# Shaping an antibody Fv against the helices of a fungal bZIP protein

A lone tyrosine stands near one end of this binding site, on a helical surface that otherwise mixes aliphatic and polar side chains with many glutamates. The target is a BZIP domain-containing protein from Sordariomycetes, and the sequence may cover only one domain of it.

Target sequence: MNQSTQALQKRLSEAIAEHGKKQEELNEILEFLETIDNADLDQMSGSASSARNRRRKAKTQTVRDEKDRYEKKRDDLEVAMARMLEKIYEIKEALNSEAH

The binder was an antibody Fv, with a heavy and a light chain.

Starting design: VH: QVQLKQSGPGLVQPSQSLSITCTVSGFSLTSHNVHWVRQSPGKGLEWLGVIKANGITVYNTPFTSRLSINKDNSKSQVFFKMNSLQSNDTAIYYCARGGPKYSSYFDYWGQGTLVTVSA VL: DILLTQSPVILSVSPGERVSFSCRASQSIIFMLHWYQQRTNGSPRLLIKYVIQLEDGIPSRFSGSGSGTDFTLSINSVESEDIADYYCQQRNRKPYTFGAGTKLELK

This is the structural model for those sequences.
Amino acid sequence: MNQSTQALQKRLSEAIAEHGKKQEELNEILEFLETIDNADLDQMSGSASSARNRRRKAKTQTVRDEKDRYEKKRDDLEVAMARMLEKIYEIKEALNSEAH
Amino acid sequence: QVQLKQSGPGLVQPSQSLSITCTVSGFSLTSHNVHWVRQSPGKGLEWLGVIKANGITVYNTPFTSRLSINKDNSKSQVFFKMNSLQSNDTAIYYCARGGPKYSSYFDYWGQGTLVTVSA
Amino acid sequence: DILLTQSPVILSVSPGERVSFSCRASQSIIFMLHWYQQRTNGSPRLLIKYVIQLEDGIPSRFSGSGSGTDFTLSINSVESEDIADYYCQQRNRKPYTFGAGTKLELK
Repeated sequence: MNQSTQALQKRLSEAIAEHGKKQEELNEILEFLETIDNADLDQMSGSASSARNRRRKAKTQTVRDEKDRYEKKRDDLEVAMARMLEKIYEIKEALNSEAH
Repeated sequence: QVQLKQSGPGLVQPSQSLSITCTVSGFSLTSHNVHWVRQSPGKGLEWLGVIKANGITVYNTPFTSRLSINKDNSKSQVFFKMNSLQSNDTAIYYCARGGPKYSSYFDYWGQGTLVTVSA
Repeated sequence: DILLTQSPVILSVSPGERVSFSCRASQSIIFMLHWYQQRTNGSPRLLIKYVIQLEDGIPSRFSGSGSGTDFTLSINSVESEDIADYYCQQRNRKPYTFGAGTKLELK
């Protein structure tokens, strides 16, 4: 195996490992968002006229703000991981060209 | 060595209940989720639900009224109970370990329990 | 529910050939897709997690690719021990769903 092929194989292994670490981060974010989504579906409010309804609305808005923050974290991470996948496929393609 | 061993009967009469015990070894029920999946000729592999490490359960919607999953962490046992079985519930029932860190791939599976619901 | 469509239903190949299994999702699952092997009379066996990550103990002739809605499992040189059914599974949204499977057989 020549030095070029060995270097590409090392880069591939490292890229797959880094993608796996990012996947662990994403799993944690997705689990959190699923928990919030289930809680939001259980909250039905038609009126804000009572003090209890105002407190519920305020708590719902705080939960919504936290959901928005985690959705942004998810979206940013997904973009980064998609770029990592593109690099992984480029390395695989380069390895295939070296074999021919 | 991670193992999931299943018990339970093979033949069930219509309208009766199914009970399967999944005994785990090589990991703690407080560190991994345990899922239940069945396999039938009509619907293939079908996810039924999960009991999480923290004890919370989530069921696939069609089964919420008749499925109950419980566990005893100290005995390393997960208990699957499904009521009101009909002939289309004939399947192989599996318990399966979820991967770490909230992963929902199934890295270890029980041997399966064939359940036949007689007509 | 997210539908996973596997094609073809049956793959017939000779030993040593390269084979590819297709799995298509009814909506984007990004890269939240896993592959399983099931031999006759056996339980499912995890092969690949999250499209590209080979499970420990799985031979390097297995690989995966894809993203979004279109995914592929490949075996670069089929061996007789690879005779089995192959299933994809998504975890992007509950309920988790499986494809109907592709049967690999040798000529």

Nothing was tested at the bench, so every structure and every effect on binding described here is a model's prediction. Residues are numbered sequentially along each chain rather than by an antibody scheme. Binder residues are marked heavy or light, and each design was made from the running best and compared with it.

## The light-chain loops around target E78

The first design, light F31->L, scored far below the starting design, which remained the running best. In CDR-L1, the phenylalanine had rested against target L26, E78, M81 and L85, a largely nonpolar patch spanning two helical segments. With leucine, the model could not place the binder reliably. Leucine is also hydrophobic, so the missing feature was probably the breadth of a flat ring.

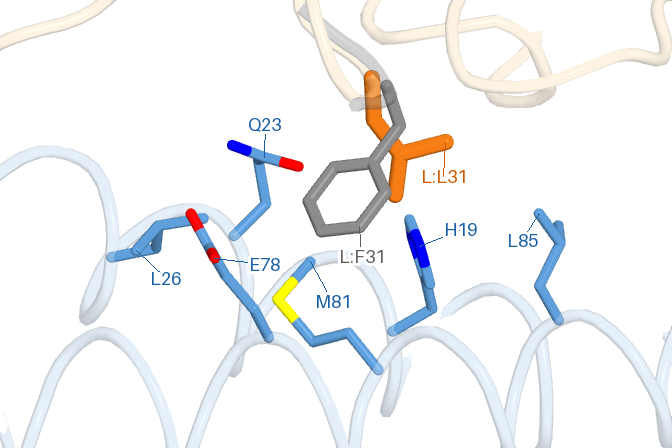
Light F31->L is shown with target H19, Q23, L26, E78, M81 and L85; in the close-ups the old side chain is gray, the new one orange and the target's residues blue. Only one of the repeated predictions is pictured each time, with dashes for its possible hydrogen bonds; a bond that most other predictions lack is treated as absent in the text.

Light I30->H + N92->R was expected to help, and this design became the running best. Light I30 had only leaned on target E78, whereas histidine both leaned on it and formed a hydrogen bond. In CDR-L3, light N92 had made no lasting contact, but arginine formed a salt bridge with the same glutamate, despite lying near the like-charged target R74.

Elsewhere, light R91 and K94 gained salt bridges with target E31, and heavy K101 a backbone hydrogen bond to target N27. Heavy Y102 left target E28, and light G64 lost its backbone hydrogen bond to target K92. Polar partners plausibly suited the E78 carboxylate, though the gain cannot be divided between the edits.

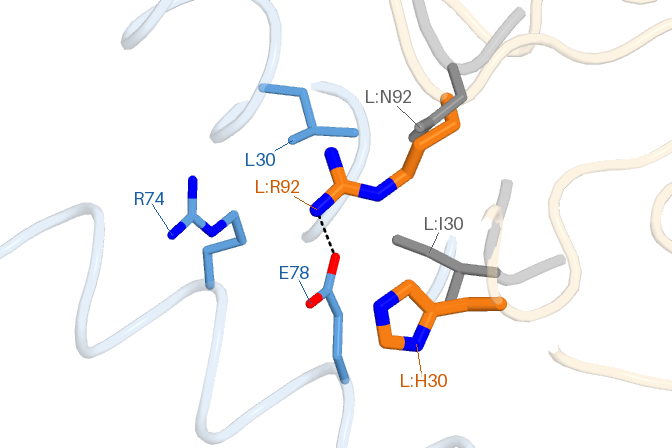
Light I30->H + N92->R is shown with target L30, R74 and E78.

With light R92->I, the design fell far below the running best and was set aside. Isoleucine removed the positive charge near target R74, but also the means of pairing with target E78, and no dependable complex emerged. The salt bridge was apparently worth more than the repulsion cost. Its absence cannot be the whole explanation, since the original asparagine had allowed a bound pose without it.

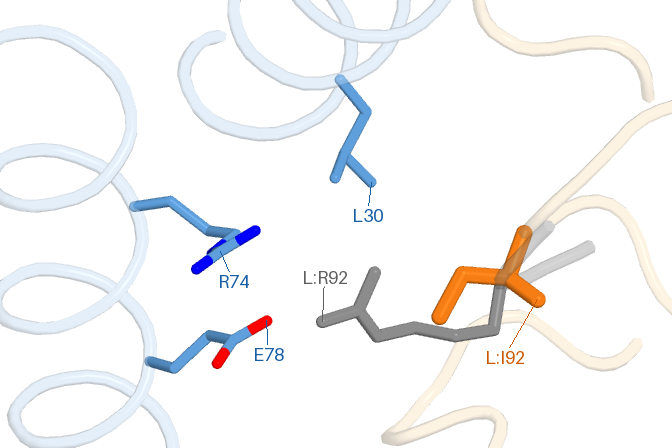
Light R92->I is shown with target L30, R74 and E78.

## The surface from target Q23 to E31

Heavy Y102->I was expected to hurt and was not kept. This CDR-H3 residue lay against target E31 both before and after the edit. Its neighbor, heavy K101, lost its contact with target E24 and its backbone hydrogen bond to target N27, while light I52 traded target I88 for H19. A compact, branched side chain may have supported the loop less well than a ring.

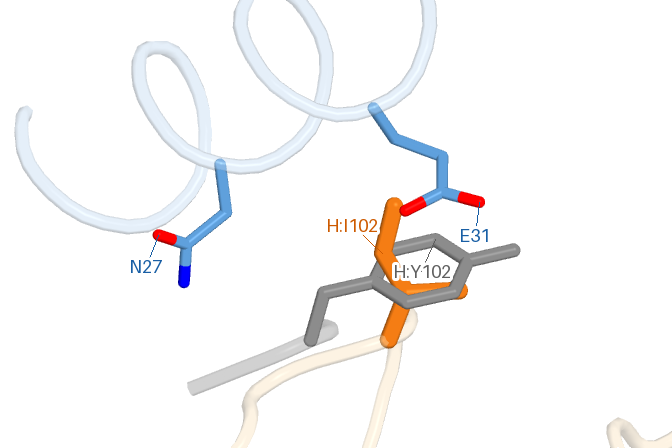
Heavy Y102->I is shown with target N27 and E31.

The design with light Y50->W scored far below the running best. In CDR-L2, the tyrosine had set its ring against target Q23 and made a hydrogen bond to target N27. The tryptophan design had no reliable bound arrangement and was dropped. Indole is larger and carries its hydrogen-bond donor in a different place, so it may have been unable to serve both amides.

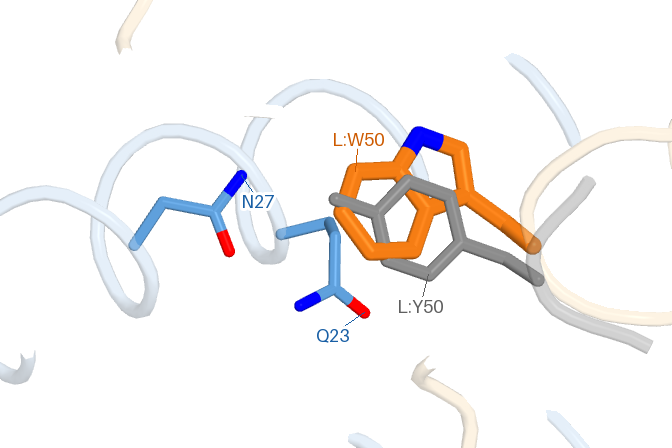
Light Y50->W is shown with target Q23 and N27.

Heavy Y102->R was expected to hurt badly, leaving the running best unchanged. Tyrosine had packed against target E31, and with arginine the model found no convincing placement for the binder. A positive charge might seem a natural partner for glutamate, but this position seemed to need a rigid packing surface more than an opposite charge.

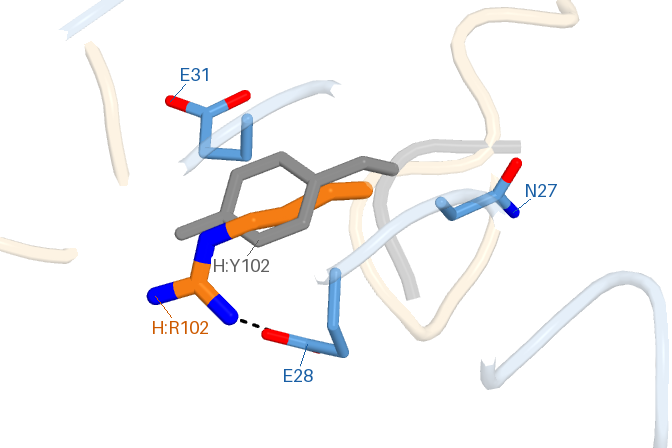
Heavy Y102->R is shown with target N27, E28 and E31.

## CDR-L1 and CDR-L3 across the helices

Light H30->Y + F31->Y scored below the running best, and neither edit was carried forward. At light position 30, tyrosine kept the packing and the hydrogen bond that histidine had made with target E78. Light F31 had by now been touching target H19, Q23, L26 and M81. Its replacement kept H19 and M81 but exchanged Q23 and L26 for A82 and L85. A hydroxyl may have been awkward in this mostly nonpolar patch, but either edit could have caused the decline.

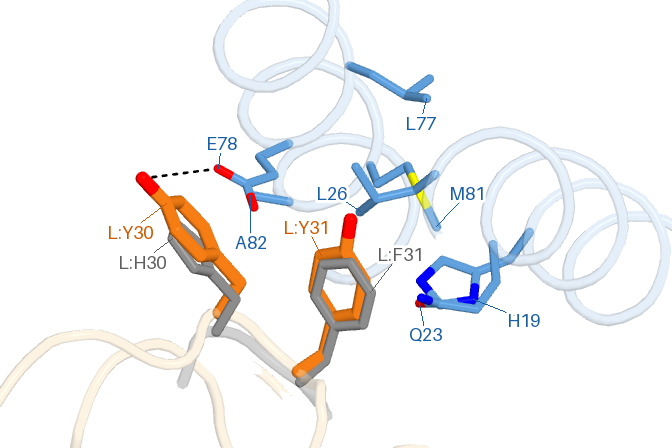
Light H30->Y + F31->Y is shown with target H19, Q23, L26, L77, E78, M81 and A82.

Light R91->T was expected to help greatly, and it gave the new running best. The arginine had formed a salt bridge with target E31, whereas threonine had no steady hold on the target. Around it, heavy K52 gained a salt bridge with target E34, and heavy Y102 spread onto target N27 and E28. Heavy K101 let go of target E24 and N27, and light M32 of target L26.

One reading is that removing a long side chain allowed the heavy-chain loops to settle more favorably. A salt bridge has to be judged together with the arrangement it imposes on its neighbors.

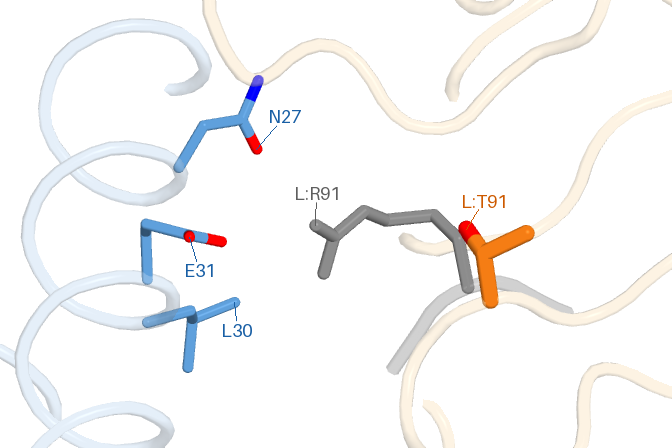
Light R91->T is shown with target N27, L30 and E31.

## CDR-H3 along target N27, E28 and E31

For heavy Y102->L, the design scored below the running best and was discarded. Tyrosine now covered target N27, E28 and E31, while leucine reached only the glutamates. Heavy K101 gained a salt bridge with target E24, which evidently did not compensate. As with isoleucine, an aliphatic side chain seemed a poor substitute for a ring lying along the helix.

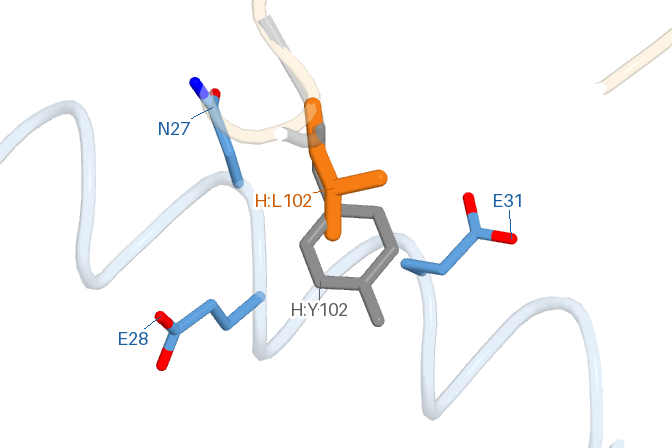
Heavy Y102->L is shown with target N27, E28 and E31.

## The light chain from target E78 to Y89

Light I52->V + R92->Y was expected to hurt severely, so the running best stood. Light I52 had bridged the helical segments through target I16, H19 and L85, but the shorter valine touched only L85. At light position 92, tyrosine merely grazed target E78 where arginine had formed a salt bridge. Both losses could have mattered, and this design did not separate them.

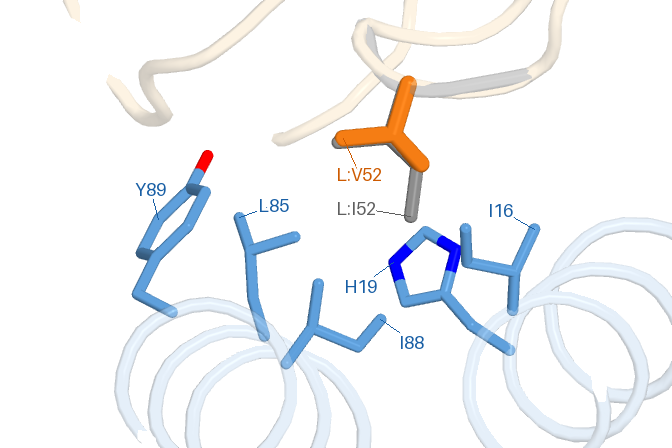
The light I52->V edit is shown with target I16, H19, L85, I88 and Y89.

The design carrying light V51->L scored above the running best and replaced it. Valine had only brushed target Y89, while leucine packed against target L85. The extra carbon probably gave enough reach to join the hydrophobic cluster that light I52 already formed with that leucine.

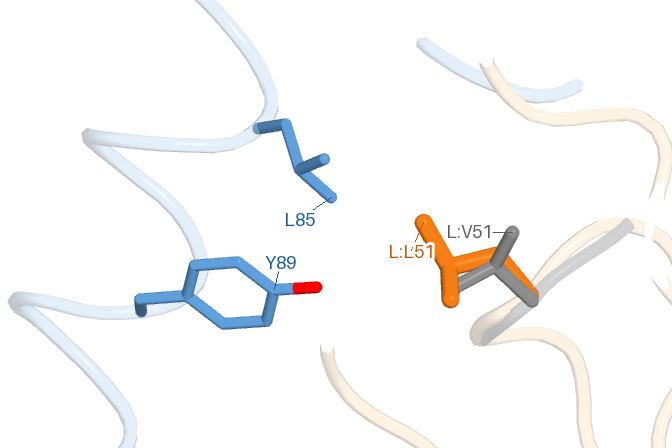
Light V51->L is shown with target L85 and Y89.

Light L51->Y was expected to hurt considerably and was not adopted. In place of leucine's contact with target L85, the model produced no trustworthy pose at all. A long, rigid ring with a polar tip was probably more than this space could accommodate.

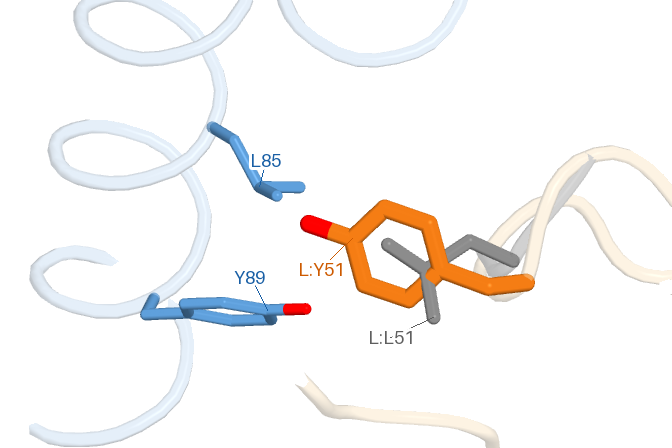
Light L51->Y is shown with target L85 and Y89, with the variant laid onto the earlier design's pose.

Light R92->P put the design far below the running best, and arginine stayed. Proline touched target L30 but gave up the salt bridge with target E78, and light G64 lost its backbone hydrogen bond to target K92. New contacts of heavy K101 with target E24, heavy S103 with target N27 and light M32 with target L26 did not make up for this. Proline may also have constrained the loop, but the feature shared by every replacement of this arginine was the loss of a charged partner for E78.

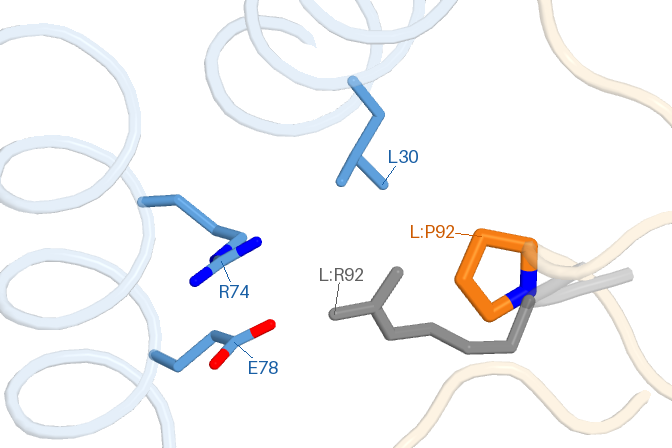
Light R92->P is shown with target L30, R74 and E78.

## The side chains facing target N27

The edit light Y50->L was expected to hurt a great deal and was rejected. Leucine still packed against target Q23 but could not hydrogen bond to target N27. Heavy K101 and S103 picked up hydrogen bonds to that asparagine, and K101 also touched target E24. However, heavy Y102 slipped off target N27, and light F31 off target A82. Taken with the tryptophan design, this suggests that tyrosine's particular combination of ring size and hydroxyl mattered.

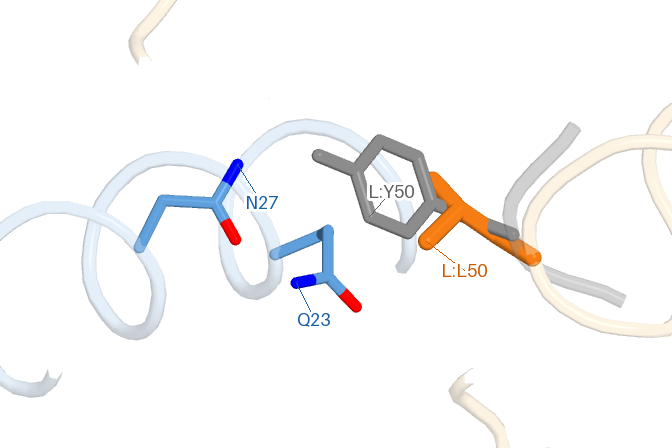
Light Y50->L is shown with target Q23 and N27.

Heavy Y102->F scored about level with the running best, which kept its tyrosine. Phenylalanine covered the same target residues, N27, E28 and E31. The hydroxyl therefore appeared dispensable here, and the ring appeared to supply what isoleucine, leucine and arginine had lacked.

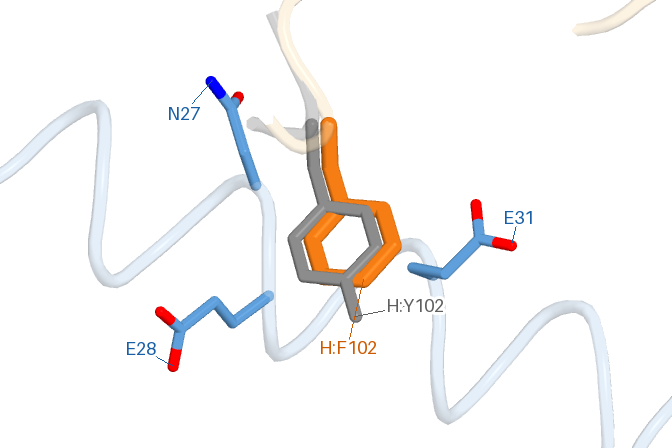
Heavy Y102->F is shown with target N27, E28 and E31.

## CDR-L2 beside target L85

Light L51->A was expected to hurt, and leucine was retained. Alanine no longer reached target L85 or made any other lasting contact. Light I52 also lost target L85, and light F31 lost target A82, as though the whole cluster had loosened. Across the variants at this position, alanine and valine seemed too short and tyrosine too bulky.

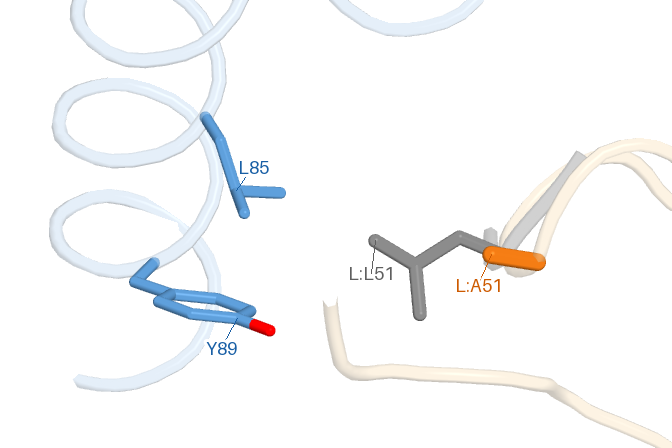
Light L51->A is shown with target L85 and Y89.

## What this target wants from a binder

The best design overall carried light I30->H + V51->L + R91->T + N92->R, with the heavy chain unchanged. It scored far above the starting design, and its interface was predicted with confidence.

Final design: VH: QVQLKQSGPGLVQPSQSLSITCTVSGFSLTSHNVHWVRQSPGKGLEWLGVIKANGITVYNTPFTSRLSINKDNSKSQVFFKMNSLQSNDTAIYYCARGGPKYSSYFDYWGQGTLVTVSA VL: DILLTQSPVILSVSPGERVSFSCRASQSIHFMLHWYQQRTNGSPRLLIKYLIQLEDGIPSRFSGSGSGTDFTLSINSVESEDIADYYCQQTRRKPYTFGAGTKLELK

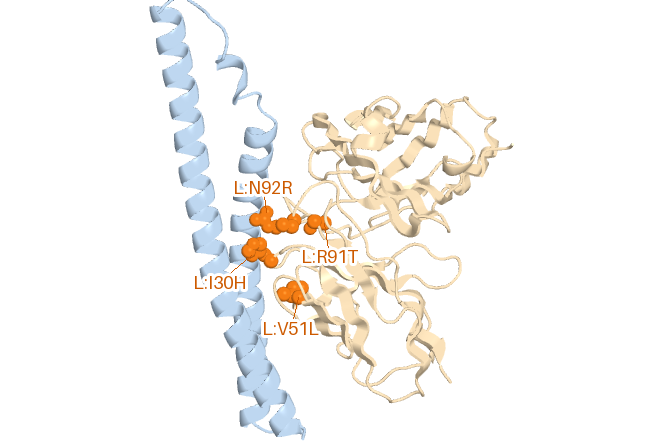
The whole final complex is shown with the target in pale blue, the binder in pale orange and the side chains that differ from the start as orange spheres.

The predictions favored a hydrophobic cluster around target L85, extending to I16, H19, M81 and A82. It was built from phenylalanine at light 31, leucine at light 51 and isoleucine at light 52, although the last was never edited alone. Beside it, the light framework at G64, S65 and G66 met target Y89 and K92, largely through backbone hydrogen bonds that no edit tested directly.

Along target Q23 to E31, the predictions favored rings: tyrosine specifically at light 50, and either tyrosine or phenylalanine at heavy 102. Target E78 was best served by arginine at light 92, accompanied by a hydrogen-bonding histidine at light 30 whose separate contribution was not established. Heavy K52 paired with target E31 and E34, and light K94 with E34, while light 91 did better as a small, uncharged threonine.

The predictions argued against swapping the interface rings for aliphatic side chains, against bulkier rings at light 50 and 51, against shortening light 51, and against removing the arginine at light 92. They also disfavored arginine at light 91 and heavy 102, so even on this acidic surface a positive charge was expected to help only where it fitted.